# Reading an antibody interface on 4a-hydroxytetrahydrobiopterin dehydratase

The target is 4a-hydroxytetrahydrobiopterin dehydratase from Candidatus Kaiserbacteria: MKNDWIEVDNTLQKTFALSDFKEALAFTNMVGEIAERLQHHPDICIKDFNKVSIATSTHEEGNIITTKDRDLVDAIDNLNIS

The starting binder is an antibody Fv: VH: QVQLKQSDAELVKPGASVKISCKASGYDSDYYVWHWVKQKPEQGLDWIGYIFPAISFTKYNEKFKDKVTLTADKSSSTASMHLNSLTSEDSAVYFCKRAEKKKYYWGQGTTLTVSS VL: DILMTQSHKFMSTSVGDRVSITCKASQDIDNKVAWYQQKPGRSPKVLIYSASNRDTGVPDRFTGSGSGTDFTLTISNVQSEDLTDYFCQQVSVFPLTFGVGTKLELK

Co-folded model of the target and the binder:
Amino acid sequence: MKNDWIEVDNTLQKTFALSDFKEALAFTNMVGEIAERLQHHPDICIKDFNKVSIATSTHEEGNIITTKDRDLVDAIDNLNIS
Amino acid sequence: QVQLKQSDAELVKPGASVKISCKASGYDSDYYVWHWVKQKPEQGLDWIGYIFPAISFTKYNEKFKDKVTLTADKSSSTASMHLNSLTSEDSAVYFCKRAEKKKYYWGQGTTLTVSS
Amino acid sequence: DILMTQSHKFMSTSVGDRVSITCKASQDIDNKVAWYQQKPGRSPKVLIYSASNRDTGVPDRFTGSGSGTDFTLTISNVQSEDLTDYFCQQVSVFPLTFGVGTKLELK
Repeated sequence: MKNDWIEVDNTLQKTFALSDFKEALAFTNMVGEIAERLQHHPDICIKDFNKVSIATSTHEEGNIITTKDRDLVDAIDNLNIS
Repeated sequence: QVQLKQSDAELVKPGASVKISCKASGYDSDYYVWHWVKQKPEQGLDWIGYIFPAISFTKYNEKFKDKVTLTADKSSSTASMHLNSLTSEDSAVYFCKRAEKKKYYWGQGTTLTVSS
Repeated sequence: DILMTQSHKFMSTSVGDRVSITCKASQDIDNKVAWYQQKPGRSPKVLIYSASNRDTGVPDRFTGSGSGTDFTLTISNVQSEDLTDYFCQQVSVFPLTFGVGTKLELK
């Protein structure tokens, strides 16, 4: 219920705080590998040197949230990054 | 459906090194995180660390970082844990585990006995 | 490190009863808790993830609740096969940590 992903403008969004810039880059690369395997790619942005913001929606369905987005966020959550 | 099969029990001498392996059946596993857990009979469970094979990223519990090295071989769907400089405190059952789309899979455990 | 405290090492119950096993985190971990069942000589089996979600195939008599620091695993209509060990684990902050376990035994 107090989930980390929020729905904003028909996207699922979450910001992750890493311990430093190198870990933010590693996390971004791990998300990239997941996205490539699932063939569903989010927006990924590194901000404030240690924050990674992720936003996902399904563009080919009119920019809405689908099971592709939910599968992606579930796989990202399996990385156990708070 | 998915099974994680771990290598057989080991009996080793103090000071030696050992490798414990964990193999997944039937999956491309390079984007799933492989966790390792230590269990001693009356001391509960300790999380050792994990590896994300696709980019060889590892995260270690600080208490194990000098004891353990985690590796993975994507082509064989196998993760491995190397333990060095063994002492009797390393005698335990070791588990690998993965979470895959809200399903949780554990290997059967590998018993390590360190005895002179 | 986050300490996960299970206040009872042992709990006694009878078949058909309702029992609640508690776990307290040393800091706020939101809903980032998993509950495991472990039978002697076996690997742990996840029952509950994210504090309240049952894993696939887990009977309805197992329910998880709580958030923040206080978490509960409730077993309604206890069956004889449920008389075994239960652990909580936090998955919020590295290193991931476990409670020491609660053994559920026949009264």

H: and L: mark its heavy and light chains, each numbered sequentially; unprefixed residues belong to the target. Every structure here is predicted, and every outcome is computed from those structures rather than measured.

The site combines a helix, where hydrophobic A26, M30 and I34 lie among charged E23, E33 and R37, with the C-terminal stretch from D77 to S82. CDR-H2 covers the helix, CDR-H1 reaches R37 and L79, and CDR-L3 meets the tail. Each trial modifies the template, the best design so far.

## H:I55H, H:K59H and L:L96H

Do histidines suit CDR-H2 and CDR-L3? The variant underperforms in silico. H:I55 packs against N29, M30 and E33, whereas histidine hydrogen-bonds to E33 and leaves the other two. H:H59 reduces a salt bridge with E23 to a hydrogen bond, L:H96 finds no steady partner, and the pose shifts. The new polar contacts may not repay the lost packing and charge pairing.

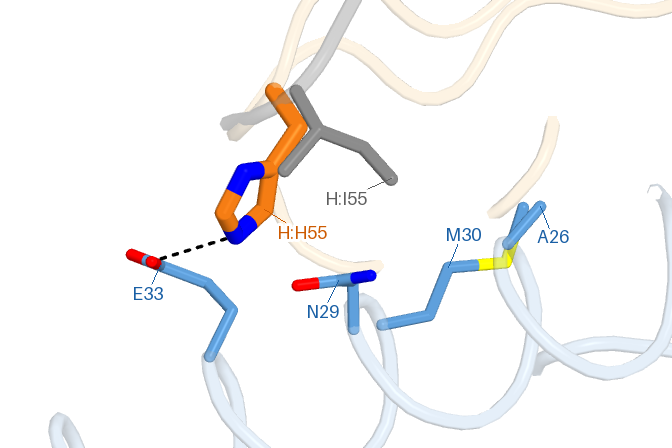
H:I55H beside A26, N29, M30 and E33, with the old side chain gray, the new one orange and target residues blue. Each close-up shows one of several predicted models, with close polar atoms joined by dashes; a bond that most other predictions lack is treated as absent in the text.

## H:Y31L, H:F52L and H:A54G

What happens with smaller side chains along the helix? This design underperforms by a wide margin in silico. H:F52 spans M30, E33, I34 and L79, but leucine reaches only M30. H:L31 trades I34 and R37 for E33, which H:G54 releases. The pose shifts, plausibly because too little bulk remains to seat it.

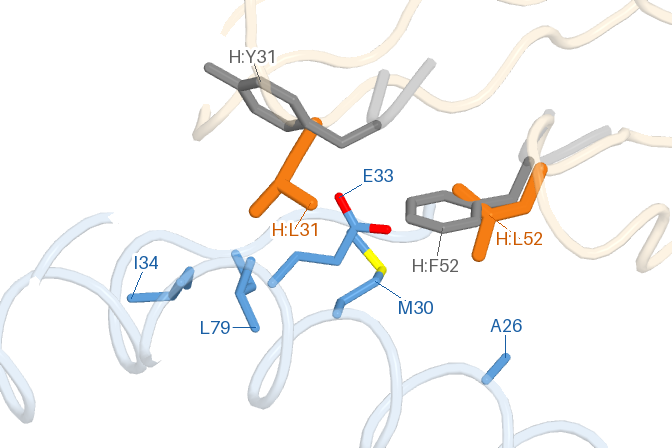
H:F52L and H:Y31L near M30, E33, I34 and L79, with the old binder laid onto the new pose.

## H:F57Y and H:Y104F

How about adding a hydroxyl in CDR-H2 and removing one in CDR-H3? The pair outperforms the start in silico and becomes the template. H:Y57 keeps the ring against A26 and M30 while adding packing and a hydrogen bond to E23. Position H:104 has no steady contact either way, so the tyrosine is the likelier contributor, though it is not tested alone.

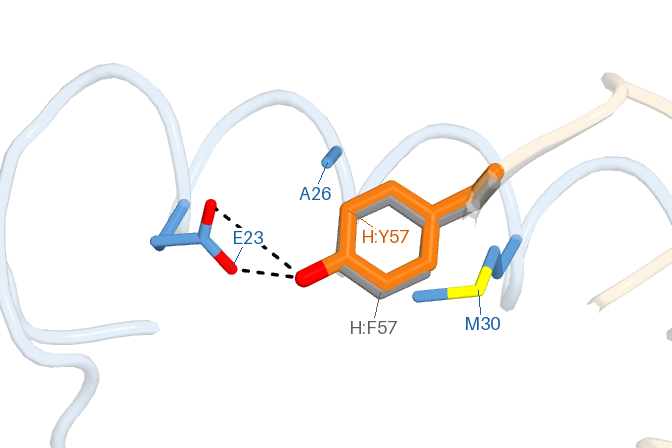
H:F57Y beside E23, A26 and M30.

## L:V93L and L:L96F

Does a bulkier CDR-L3 help? In silico, it underperforms badly. L:L93, like the valine, has no steady partner, while L:F96 newly presses against N80. Meanwhile H:Y50 loses its hydrogen bond to the L79 backbone and H:K102 leaves D74. The ring may disturb the tail's fit in this pose.

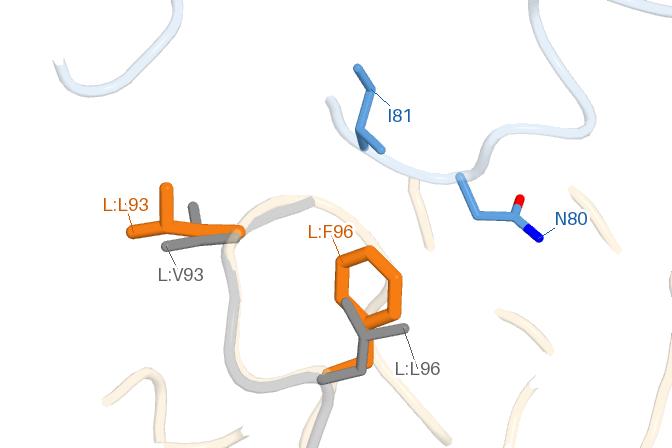
L:L96F and L:V93L near N80 and I81.

## H:Y57W, L:D30M and L:S50N

What of a larger ring at H:57, with changes in CDR-L1 and CDR-L2? The result heavily underperforms in silico. Tryptophan still covers E23, A26 and M30 but drops the hydrogen bond to E23. L:M30 merely packs where aspartate made a salt bridge to K2 and a hydrogen bond to the N3 backbone. L:N50 remains unengaged. The lost polar pairings are a plausible cost.

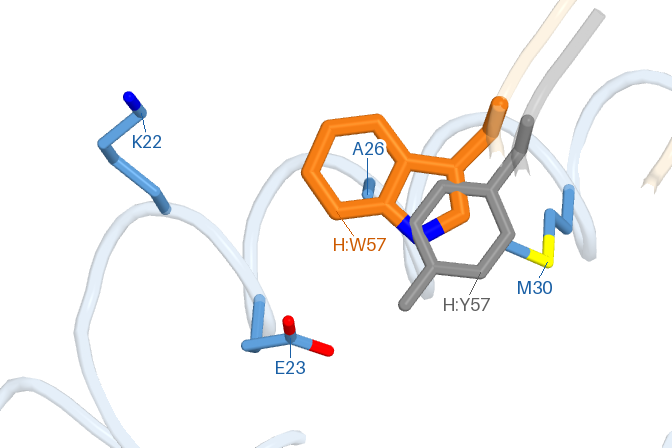
H:Y57W beside K22, E23, A26 and M30.

## H:A54N and L:L96F

Does an amide facing E33 pair well with the CDR-L3 ring? The combination falls far short, underperforming in silico. H:N54 packs on E33 as alanine does, adding no hydrogen bond. L:F96 again meets N80, and H:Y50 again loses the L79 backbone, suggesting a shared problem with the earlier L:L96F design.

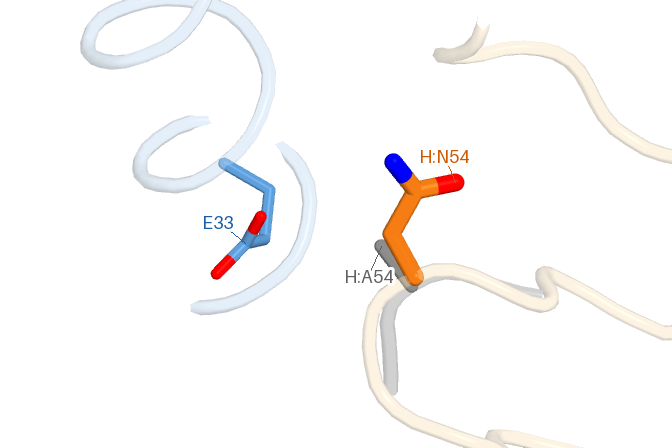
H:A54N beside E33.

## H:Y31R, H:F52L and L:V91L

Can arginine and leucine replace the rings on the helix, alongside a larger L:91? This variant underperforms severely in silico, and no reliable pose emerges. The template's contacts suggest possible reasons: H:F52's broad packing is at stake, and arginine replaces a tyrosine lying against positively charged R37.

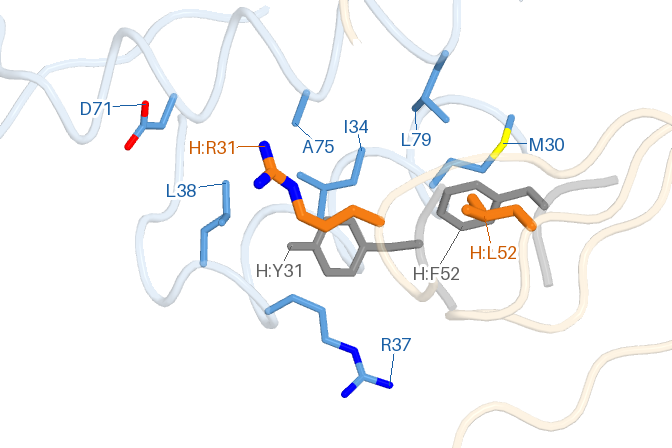
H:F52L and H:Y31R with M30, I34, R37 and L79.

## H:I55L, H:E100D and L:V91T

How do conservative substitutions fare? Together they underperform in silico. H:L55 retains N29, M30 and E33, and H:D100 only grazes N78, as glutamate does. L:T91 goes from brushing N80 to packing on I81, while H:Y57 loses its packing on E23. These small differences leave the decline largely unexplained.

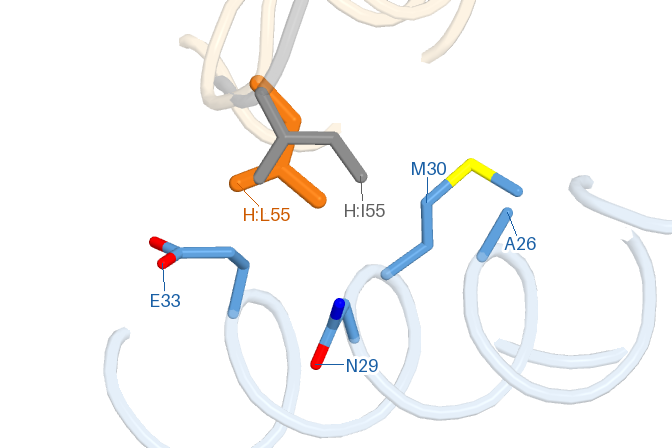
H:I55L beside A26, N29, M30 and E33.

## H:F52L and L:V91W

Can a ring gained in CDR-L3 offset one lost in CDR-H2? The design underperforms drastically in silico, with no trustworthy placement on the target. L:V91 only skims N80, so tryptophan there seems unlikely to replace H:F52's packing across M30, E33, I34 and L79.

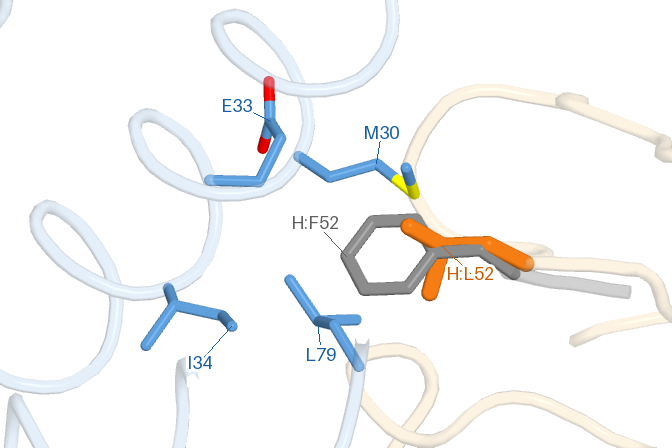
H:F52L with M30, E33, I34 and L79.

## H:Y31F and H:F52L

What if H:31 stays aromatic while H:52 becomes leucine? Here the design greatly underperforms in silico. H:F31 keeps I34 and R37 and adds E33, but H:L52 again holds only M30. The pose shifts and H:A54 leaves E33, pointing toward H:52 as the larger loss.

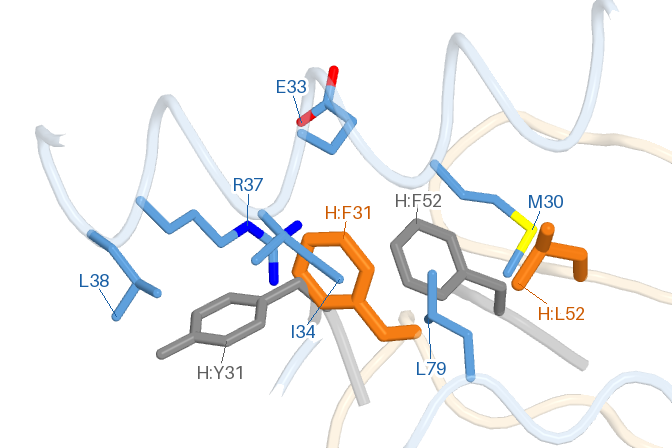
H:Y31F and H:F52L beside M30, E33, I34, R37 and L79.

## H:Y31F and L:D30R

How does H:F31 do with a charge reversal in CDR-L1? The variant underperforms in silico. Phenylalanine preserves tyrosine's packing on I34 and R37, but L:R30 abandons K2 and N3 and scarcely reaches A17. The pose moves. As with L:D30M, losing the acid opposite K2 is a reasonable suspect.

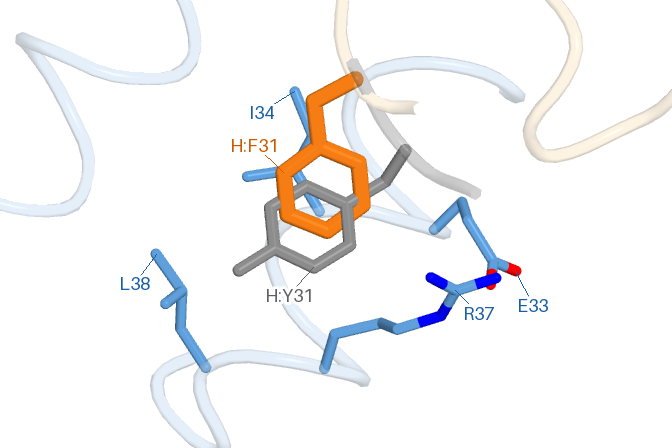
H:Y31F beside E33, I34, R37 and L38.

## H:F104K and L:Y49M

Do rings without steady target contacts matter? Replacing these underperforms in silico. Neither new residue engages the target, and H:K102 loses its packing on D74. Direct contacts explain little; the rings, in CDR-H3 and the light framework, may support neighbouring loops.

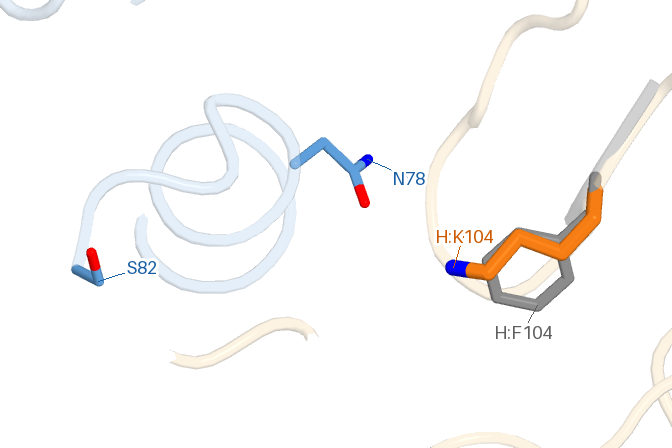
H:F104K with N78 and S82.

## H:D30E and H:K101N

What follows from a longer acid in CDR-H1 and a neutral amide in CDR-H3? The design roughly matches the template in silico, and the template stays. H:E30 loses the salt bridge to R37, but H:D28 takes it over in a shifted pose. H:N101 packs on D77, where lysine only brushed D74 and N78. Gains and losses appear to cancel.

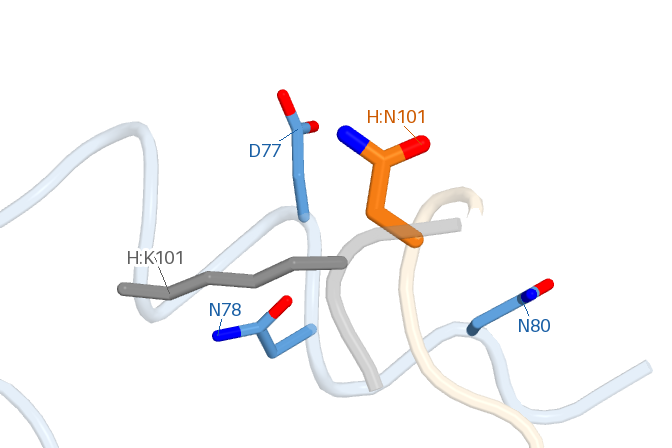
H:K101N near D77, N78 and N80, with the old binder laid onto the new pose.

## H:D30I, H:I55L and L:L96F

How do two familiar substitutions behave alongside a hydrophobic H:30? This combination outperforms the template in silico and replaces it. H:I30 gives up the R37 salt bridge, and H:L55 keeps isoleucine's partners. The pose shifts: L:F96 now packs on I81 rather than N80, H:V33 joins it, and H:Y32 reaches N78.

Hydrophobic I81 probably suits a phenyl ring better than polar N80 does, which would reconcile the L:L96F trials. The H:Y50 bond to L79 disappears here too, so its loss alone cannot explain the earlier declines. No single substitution can claim the gain.

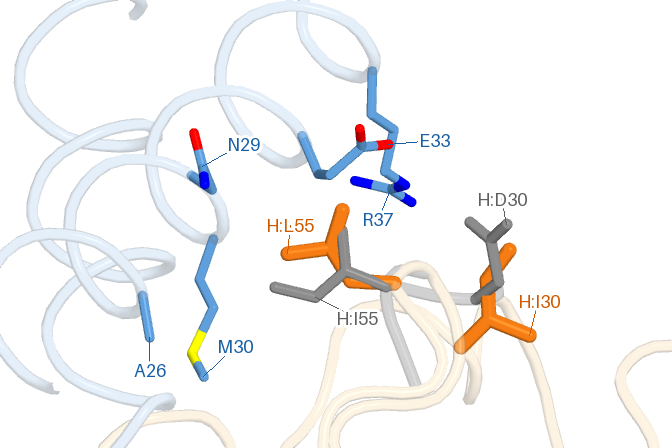
H:I55L and H:D30I with A26, N29, M30, E33 and R37.

## H:Y50I and H:F52L

Can aliphatic side chains replace these CDR-H2 rings in the new pose? The variant underperforms sharply in silico and yields no dependable complex. In the template, H:Y50 hydrogen-bonds to E23 and packs on M30 and I81, while H:F52 covers M30, E33 and L79. Removing both probably undoes the link between helix and tail.

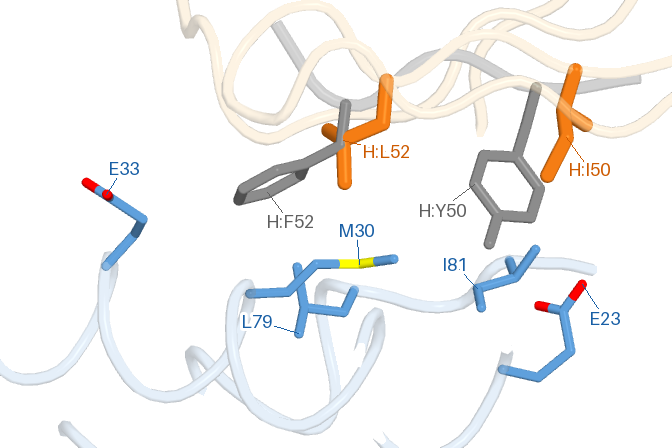
H:F52L and H:Y50I with E23, M30, E33, L79 and I81.

## H:L55M, H:A99V and L:S92N

What about modest changes across CDR-H2, CDR-H3 and CDR-L3? The result is about level with the template in silico and is not carried forward. H:M55 keeps N29, M30 and E33, H:V99 packs on N80 like alanine, and L:N92 just brushes S19. Nearly unchanged contacts fit the outcome.

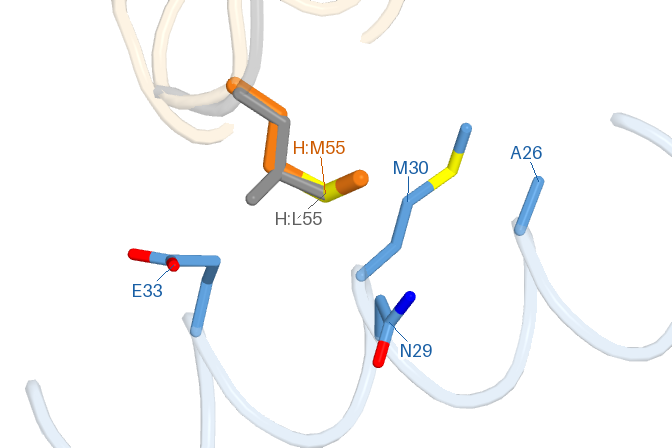
H:L55M beside A26, N29, M30 and E33.

## H:S56P and L:V93L

What does a proline in CDR-H2 do alongside a longer L:93? The pair outperforms the template in silico and is kept. Valine only grazes S19, but leucine packs against it, a contact it lacked in the earlier pose. H:56 makes no steady contact before or after, yet proline may stiffen the loop, and neighbouring H:Y57 regains packing on E23. Either substitution could contribute.

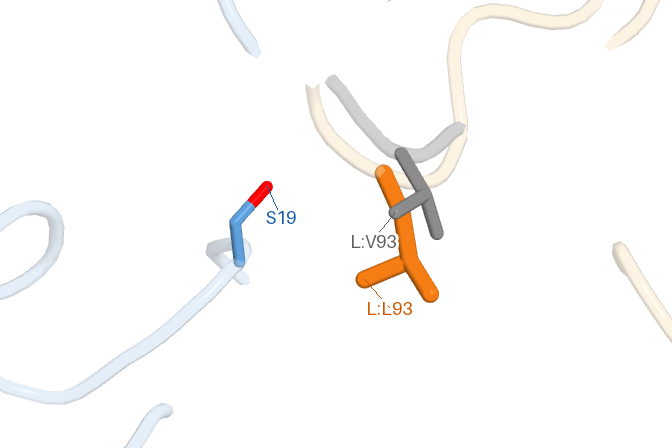
L:V93L beside S19.

## What the target wants

The best design carries H:D30I, H:I55L, H:S56P, H:F57Y, H:Y104F, L:V93L and L:L96F. It far outperforms the start in silico, with a confidently predicted interface.

Its sequence is: VH: QVQLKQSDAELVKPGASVKISCKASGYDSIYYVWHWVKQKPEQGLDWIGYIFPALPYTKYNEKFKDKVTLTADKSSSTASMHLNSLTSEDSAVYFCKRAEKKKFYWGQGTTLTVSS VL: DILMTQSHKFMSTSVGDRVSITCKASQDIDNKVAWYQQKPGRSPKVLIYSASNRDTGVPDRFTGSGSGTDFTLTISNVQSEDLTDYFCQQVSLFPFTFGVGTKLELK

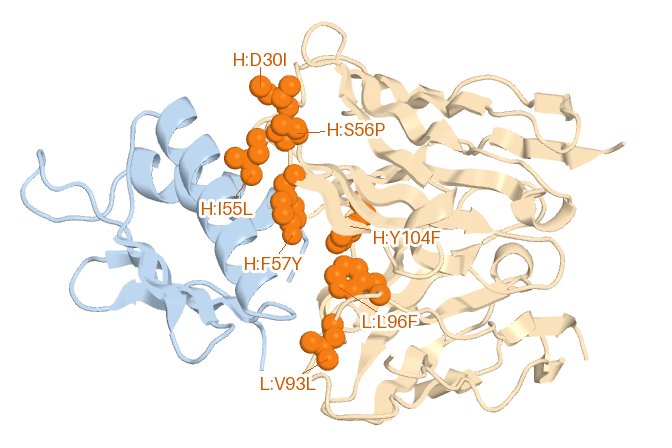
The whole final complex, with the target pale blue, the binder pale orange and side chains that differ from the start as orange spheres.

The predictions favor an aromatic CDR-H2 around M30. H:F52 spans helix and tail, and every design with leucine there falls far behind, although that substitution never appears alone. Tyrosines at H:50 and H:57 combine packing with hydrogen bonds to E23, which also pairs with H:K59. H:55 suits a hydrophobic chain such as leucine, isoleucine or methionine, and the best design retains small H:A54 and aromatic H:Y31 beside E33.

At the tail, the models favor H:V33 and L:F96 against I81, with H:H35 bonding to the N80 backbone; nearby, L:L93 and L:F94 cover S19. The R37 salt bridge from H:30 appears dispensable. The predictions argue against shrinking the central rings, trading away bonds to E23, replacing L:D30, or stripping the rings at H:104 and L:49 together. Added bulk in CDR-L3 is favored only in the pose that brings it against I81 and S19.